# Minibinder substitutions against a Prevotellaceae four-helix bundle protein

The target was a four-helix bundle protein from Prevotellaceae, or possibly one domain of it.

Target sequence: MELFYYRRLDVYRDAKQLAVNINEVLKSFPKEERYALTSQLQRASTSVMFNIAEGFGRYSSKERTHFLDIANGSLMEVSSQIELAEAYHYISTTQREEFDNQILSIVKQLAGLRKALLQSPNSSSLITK

Starting binder sequence: MSEEVKELFRSVYPDSELAEAALKAAERRVEQGLLTEEEVVQMLNESIRTGDFEANLEKFLNR

Computed backbone of the complex, before any changes:
């Protein structure tokens, strides 16, 4: 058994790359944001990849989709925080658009994976007739 | 085919007869040198991006 198989999924690799890219722009944020927007963005962006990995640590499709939904929520937080960073002029419009594209790609992949996990014959049919 | 890639396949395509048939077909082709493990991973990632899992599983069966 290979514990780390989820690392081969593009959705995981793309989430990691998003976190790396965000970390790079955070180096230029004003020190005044250290315990505000910088900290919030670090938490939300890393939460995306961490929740994807946690989902693959679960054995049921229900548990996996739960963590993929959390990852999706973290992506929405990142999108909002990046928009604010642009409004504060901490990143350029071009940078914000690049992040939007990365976020959109991950959102679509999470939706596809979620759909795949929910197409199992469903264990709820075992509860009824 | 490595256990890593089999687990990856099953994590994308859980619990169906079509999925198991597709996995066995992919295993045979990898053993025959007609398909690489990296190509299997690429096909899995493509199926996640497109979301049409029945059609994507059929690609494994037809290859």

All structures and binding effects here were predicted by computation, and none was measured.

## E7->D and N45->S

In the starting binder, E7 lay against target M1 and Y5, while N45 touched target L9 and D10 and hydrogen-bonded to the backbone of R8 and D10. Shortening both side chains was predicted to diminish binding, and no reliable pose emerged. Serine may have been too short to reach the target backbone, but the two substitutions could not be judged separately. The starting design was kept.

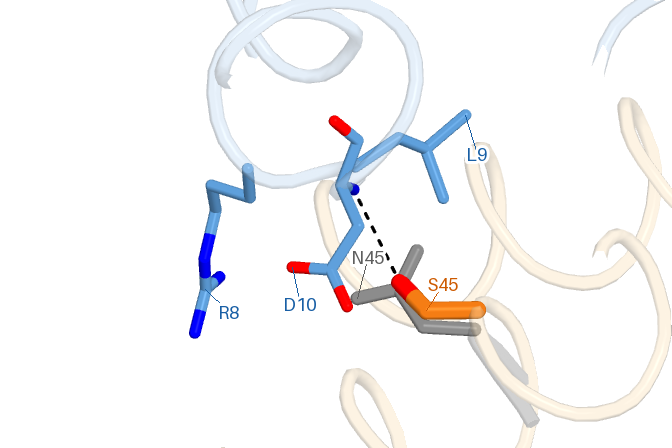
N45->S beside target R8, L9 and D10, with the old side chain gray, the new one orange and target residues blue. The close-ups each come from a single predicted structure, whose polar contacts are dashed; the text goes by what most predictions agree on, which may be fewer bonds.

## S11->G

Binder S11, in helix 1, rested on target Y5 and F56. With glycine there, the modelled interface improved greatly. The backbone of G11 formed a hydrogen bond to target R64, binder E7 reached target E2, and binder L8 reached target R8. Binder E4 also lost its like-charge approach to target E2. Removing the side chain probably let the helix settle more comfortably against the target. This mutant became the best design so far, and the substitution was carried forward.

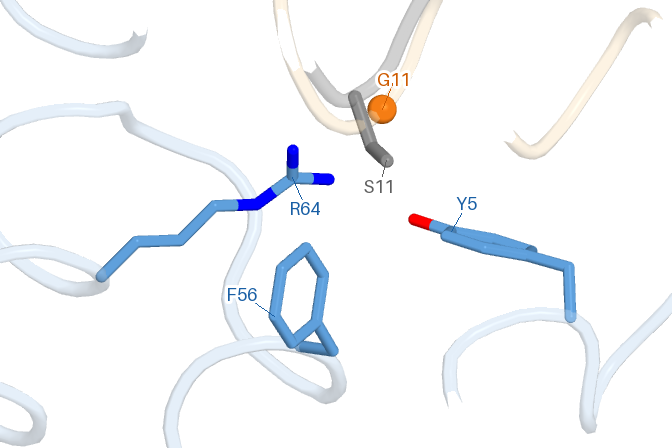
S11->G with target Y5, F56 and R64.

## E4->W

Binder E4 contacted target E2, Y5 and R8, forming a salt bridge with R8. The tryptophan mutant was predicted to bind far worse and was dropped. W4 still touched E2 and R8, but the salt bridge and the Y5 contact were gone, and binder E7, L8 and V12 each lost packing. A neutral ring apparently could not replace a charge pair that helped seat helix 1.

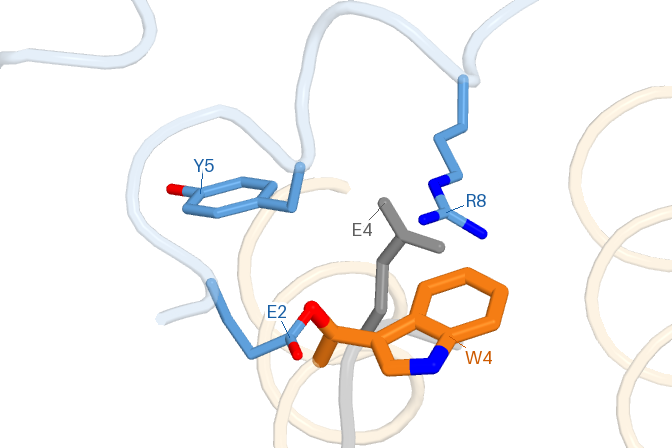
E4->W with target E2, Y5 and R8.

## V12->W and E38->W

Binder V12 sat against target L113, and E38, in helix 3, only grazed target R8. Two tryptophans in their place were predicted to be strongly deleterious. The mutant had no dependable pose and was set aside. Crowding near L113 was a plausible cause, though the change at position 38 may have contributed.

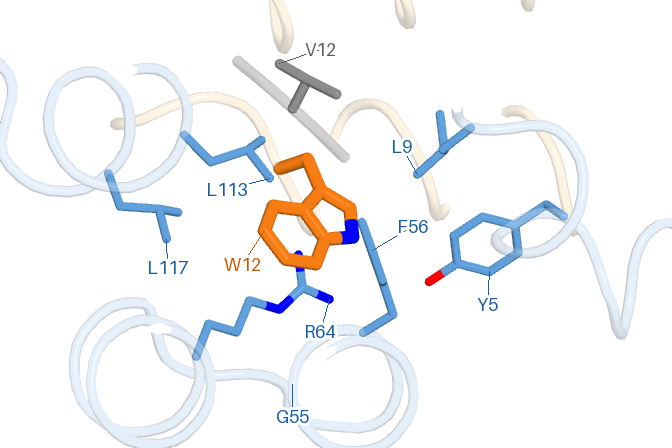
V12->W with target Y5, L9, G55, F56, R64, L113 and L117.

## N45->D

In the best design so far, binder N45 touched target L9 and D10 and hydrogen-bonded both to the D10 side chain and to the backbone of R8 and D10. The modelled interface deteriorated sharply with aspartate. D45 kept the packing and the bond to the D10 backbone, but lost the other hydrogen bonds and placed a negative charge beside D10. Since the two residues have nearly the same shape, repulsion and the loss of the amide hydrogen-bond donor were the likely causes. N45 stayed.

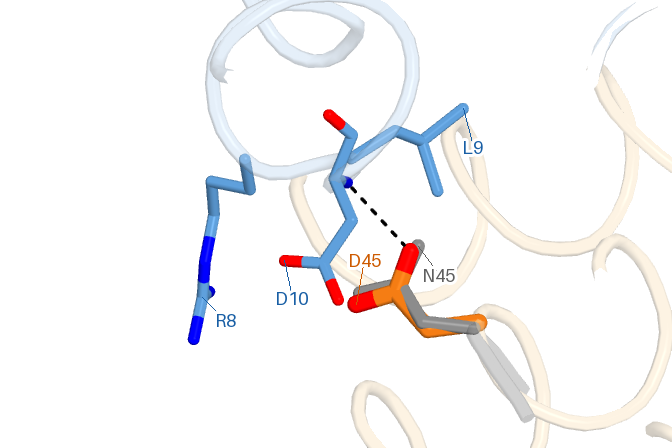
N45->D with target R8, L9 and D10.

## E3->Q and L8->Y

Binder E3 only brushed target E2, whereas L8 was nestled against target Y5, R8 and L9. This double mutant was predicted to bind much worse, could not be placed with confidence, and was discarded. A tyrosine too large for the leucine's space seemed the likelier problem, but neither substitution was tested alone.

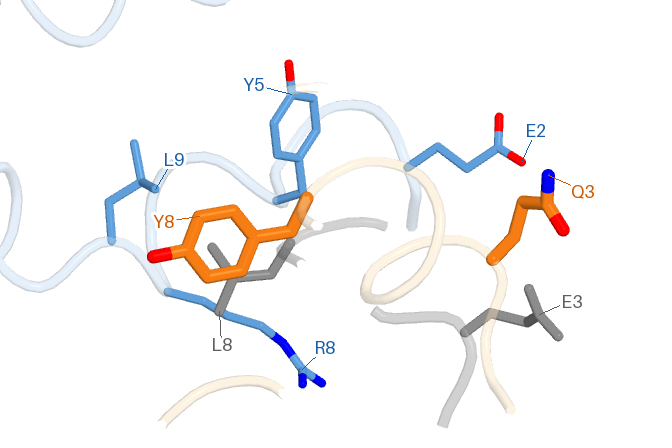
L8->Y and E3->Q with target E2, Y5, R8 and L9.

## N45->I

This substitution replaced the binder asparagine that hydrogen-bonded to target R8 and D10 and touched L9. Isoleucine was predicted to diminish binding severely, and no reliable pose was found. Its nonpolar side chain cannot form hydrogen bonds. Taken with the serine and aspartate mutants, this suggested that the site needed a neutral amide of the right reach. N45 was again retained.

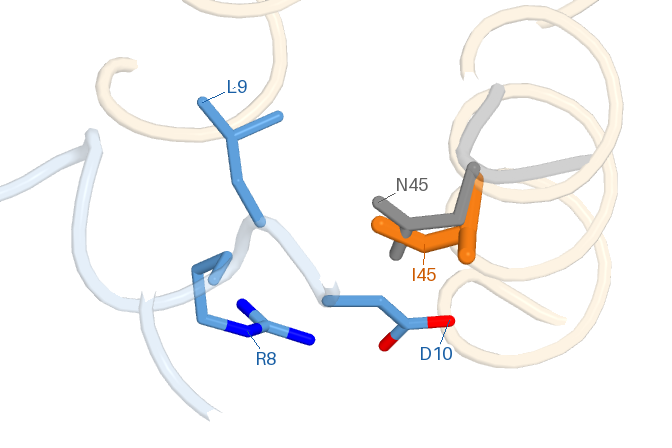
N45->I with target R8, L9 and D10, the mutant laid onto the earlier design's pose.

## E3->D and V41->L

Binder E3 was barely in contact with target E2, and V41, in helix 3, leaned on target R8. Together the substitutions were predicted to be deleterious, and neither was kept. D3 now pressed against E2, bringing two negative charges close, while L41 touched R8 as valine had. Repulsion may explain the result, although a cost from the larger leucine could not be excluded.

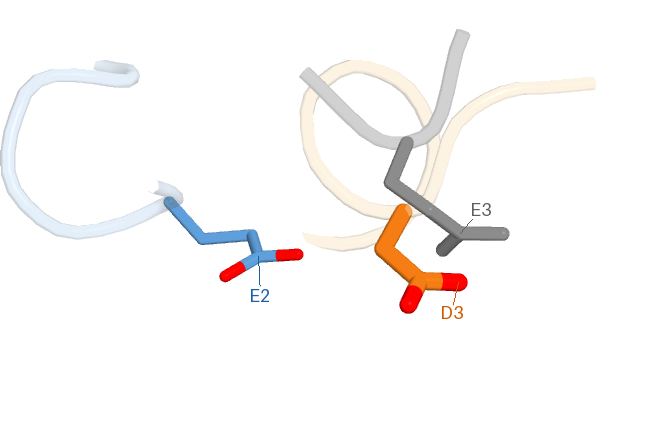
E3->D with target E2.

## E7->Y and V41->D

Binder E7 lay along target E2 and Y5, and V41 contacted target R8. The modelled interface deteriorated greatly in this mutant, which lacked a trustworthy pose and was dropped. An aspartate near R8 might have offered a salt bridge, but no benefit appeared. Either the bulk of tyrosine or the loss of valine's nonpolar surface could have been responsible.

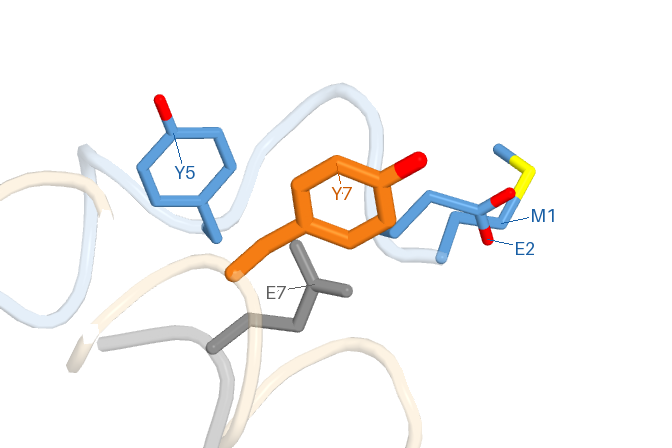
E7->Y with target M1, E2 and Y5.

## I48->R and R49->F

In helix 3 of the binder, I48 touched target Q109 and L113. Its neighbor R49 touched target D10 and Q109 and formed salt bridges with D10 and D14. Far worse binding was predicted for the double mutant, and its pose was uncertain. It put a charge at a nonpolar contact and removed the charge facing the target's aspartates, either of which could have been costly. Both original residues stayed.

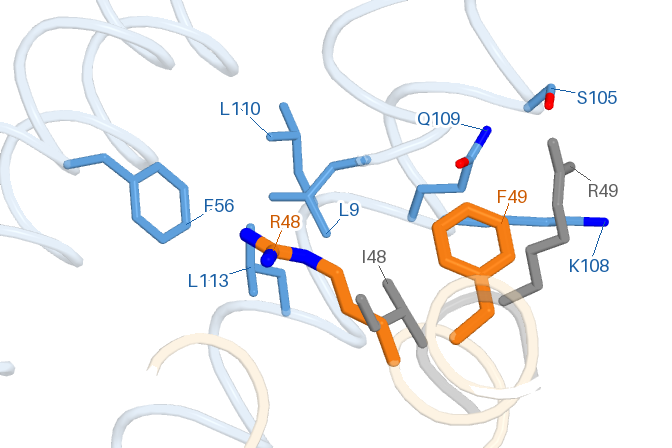
R49->F and I48->R with target L9, F56, S105, K108, Q109, L110 and L113, the mutant laid onto the earlier design's pose.

## I48->W

Here binder I48, which rested on target Q109 and L113, was changed alone. Tryptophan was predicted to be highly deleterious and gave no convincing pose, so it was rejected. Nonpolar character was evidently not enough. Both tryptophan and the earlier arginine are larger than isoleucine, which suggested that space against this target helix was limited.

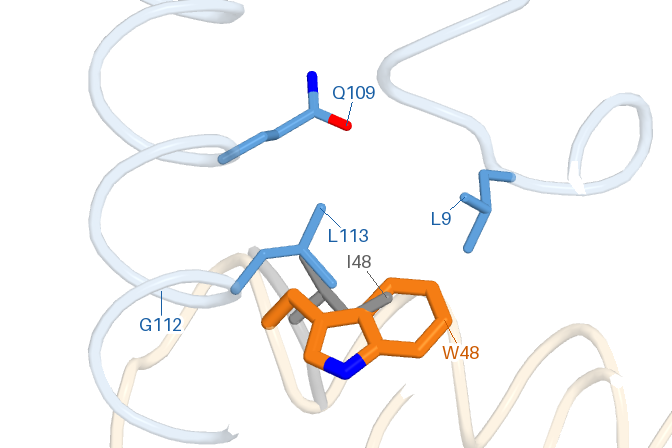
I48->W with target L9, Q109, G112 and L113.

## S16->K

Binder S16, in helix 2, made only glancing contact with target Q119. The lysine mutant was predicted to bind worse. K16 found no lasting partner on the target. Binder D15, E54 and L57 picked up contacts with target P121, S124 and L126, respectively, while binder Y13 lost target A116. These shifts did not clearly explain the outcome, and serine was kept.

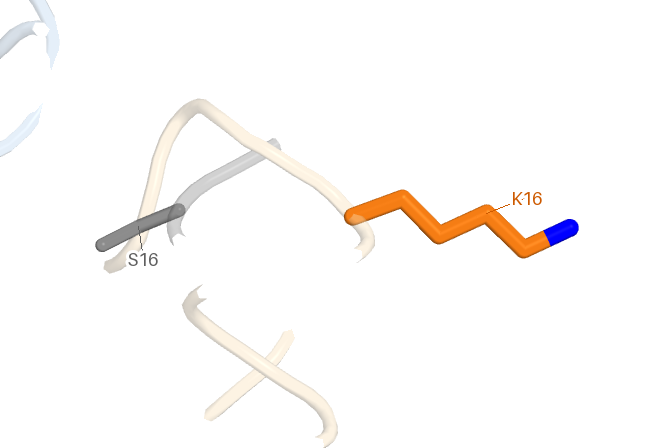
S16->K, with the old binder laid onto the new pose and no target residue close enough to be drawn.

## V5->A

Binder V5, in helix 1, scarcely touched target R8. Trimming it to alanine was predicted to diminish binding substantially. A5 had no stable target contact, binder L8 lost R8, and binder E4 came close to the like-charged target E2, although binder E37 gained a salt bridge with R8. Valine may have mattered indirectly, by holding helix 1 in position. It remained in the design.

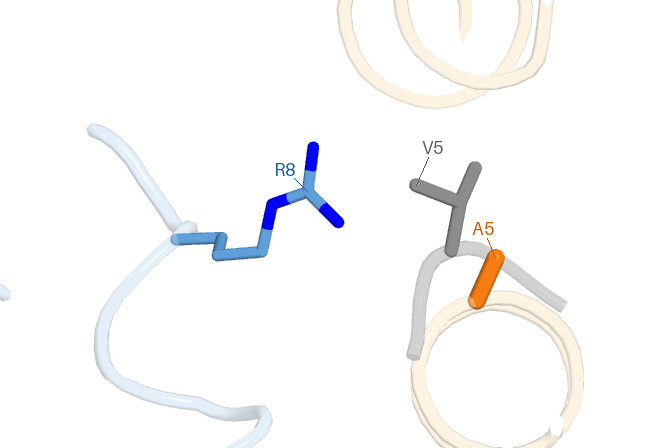
V5->A with target R8.

## G51->V

Binder G51, in the loop after helix 3, hydrogen-bonded through its backbone to target K115. With valine, the modelled interface deteriorated markedly. V51 touched target G112 and K115, and binder I48 also reached G112, but the hydrogen bond disappeared. Glycine can adopt backbone angles that valine cannot, so the added packing may have come at the price of a strained turn. The substitution was not retained.

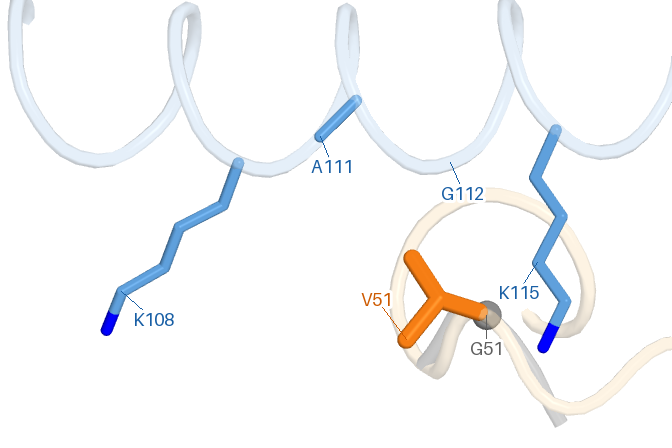
G51->V with target K108, A111, G112 and K115.

## Y13->F and A22->R

Binder Y13, in the loop after helix 1, rested on target A116, while A22, in helix 2, had no consistent target contact. The pair of substitutions was predicted to boost binding. F13 kept the A116 contact, and R22 hydrogen-bonded to target Q119 and touched L126. Binder D15, L18 and A25 gained contacts with target P121, Q119 and L126, respectively, though binder I48 lost Q109.

The long arginine may have helped draw in the target's C-terminal loop, but its effect could not be separated from that of removing the tyrosine hydroxyl. Both substitutions were carried forward in the new best design so far.

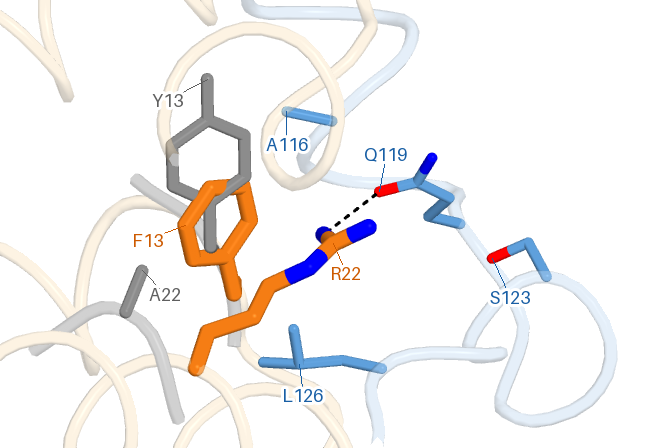
Y13->F and A22->R with target A116, Q119, S123 and L126.

## L18->I

Binder L18, in helix 2, contacted target Q119 and S124. Its isomer isoleucine was predicted to bind better. I18 lay against target Q119, S120, P121 and L126, and binder E17 reached P121, while binder A25 and E54 lost contact with L126. Branching closer to the backbone may have given the target loop a better-fitting surface. This mutant became the best design so far.

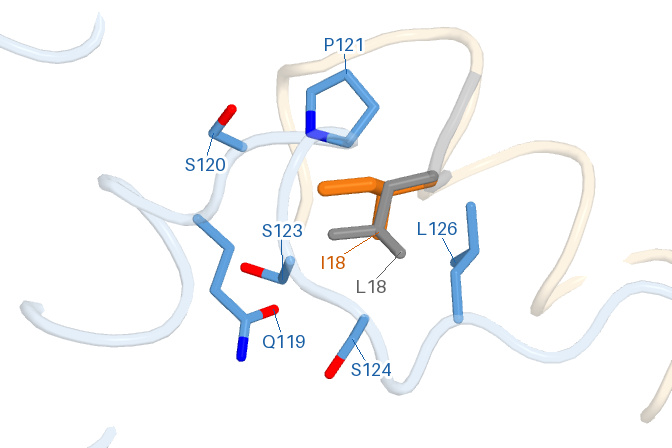
L18->I with target Q119, S120, P121, S123, S124 and L126.

## P14->G

Binder P14, in the loop between helices 1 and 2, sat on target L117. Glycine was predicted to be deleterious. G14 only skimmed target S61, R64 and L117. The backbone of binder R10 gained a hydrogen bond to R64, but binder D15 and E17 lost target P121, and I18 lost Q119. Proline probably supplied both a nonpolar contact and the rigidity that positioned the start of helix 2, and it was kept.

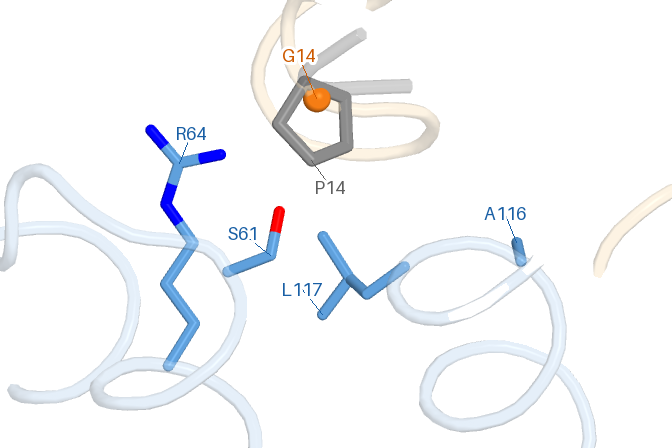
P14->G with target S61, R64, A116 and L117.

## The final design

The best design overall carried S11->G, Y13->F, L18->I and A22->R. It was predicted to bind far better than the starting design, and its interface was modelled with confidence.

Final binder sequence: MSEEVKELFRGVFPDSEIAEARLKAAERRVEQGLLTEEEVVQMLNESIRTGDFEANLEKFLNR

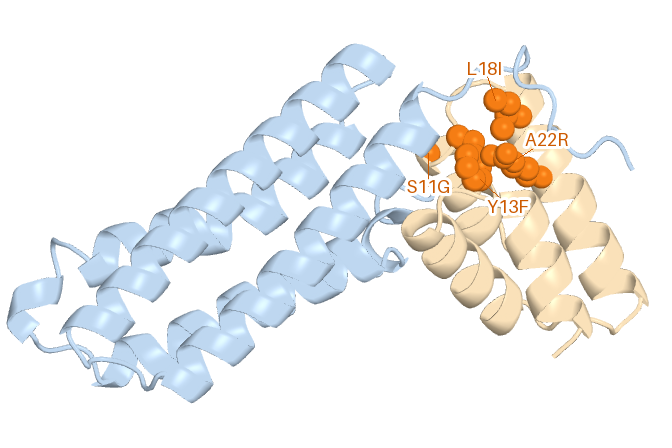
The final complex, with the target pale blue, the binder pale orange and side chains that differ from the start as orange spheres.

## What this target wants from a binder

Along the target's N-terminal stretch, the predictions favored matched charges and hydrogen bonds: an acid at binder position 4 for target R8, a neutral amide at 45 for the backbone of R8 and D10, and arginine at 49 for D10 and D14. Moderately sized nonpolar residues supplied the packing, with binder L8 on target Y5, R8 and L9, V41 on R8, and V12 and I48 on L113. The evidence for positions 8, 12, 41 and 49 came only from double mutants.

The predictions also favored glycine at binder position 11, whose backbone bonded to target R64, and proline at 14 against target L117. Isoleucine at 18 suited the target loop from Q119 to L126. Arginine at 22, bonded to target Q119, and phenylalanine at 13, on target A116, were favored as a pair.

The predictions argued against large aromatic replacements at binder positions 4 and 48, and probably at 8 and 12, and against bringing acids close to target E2 or D10. They also favored leaving binder V5 and G51 alone, since residues with little side-chain contact may still set the shape that the target meets.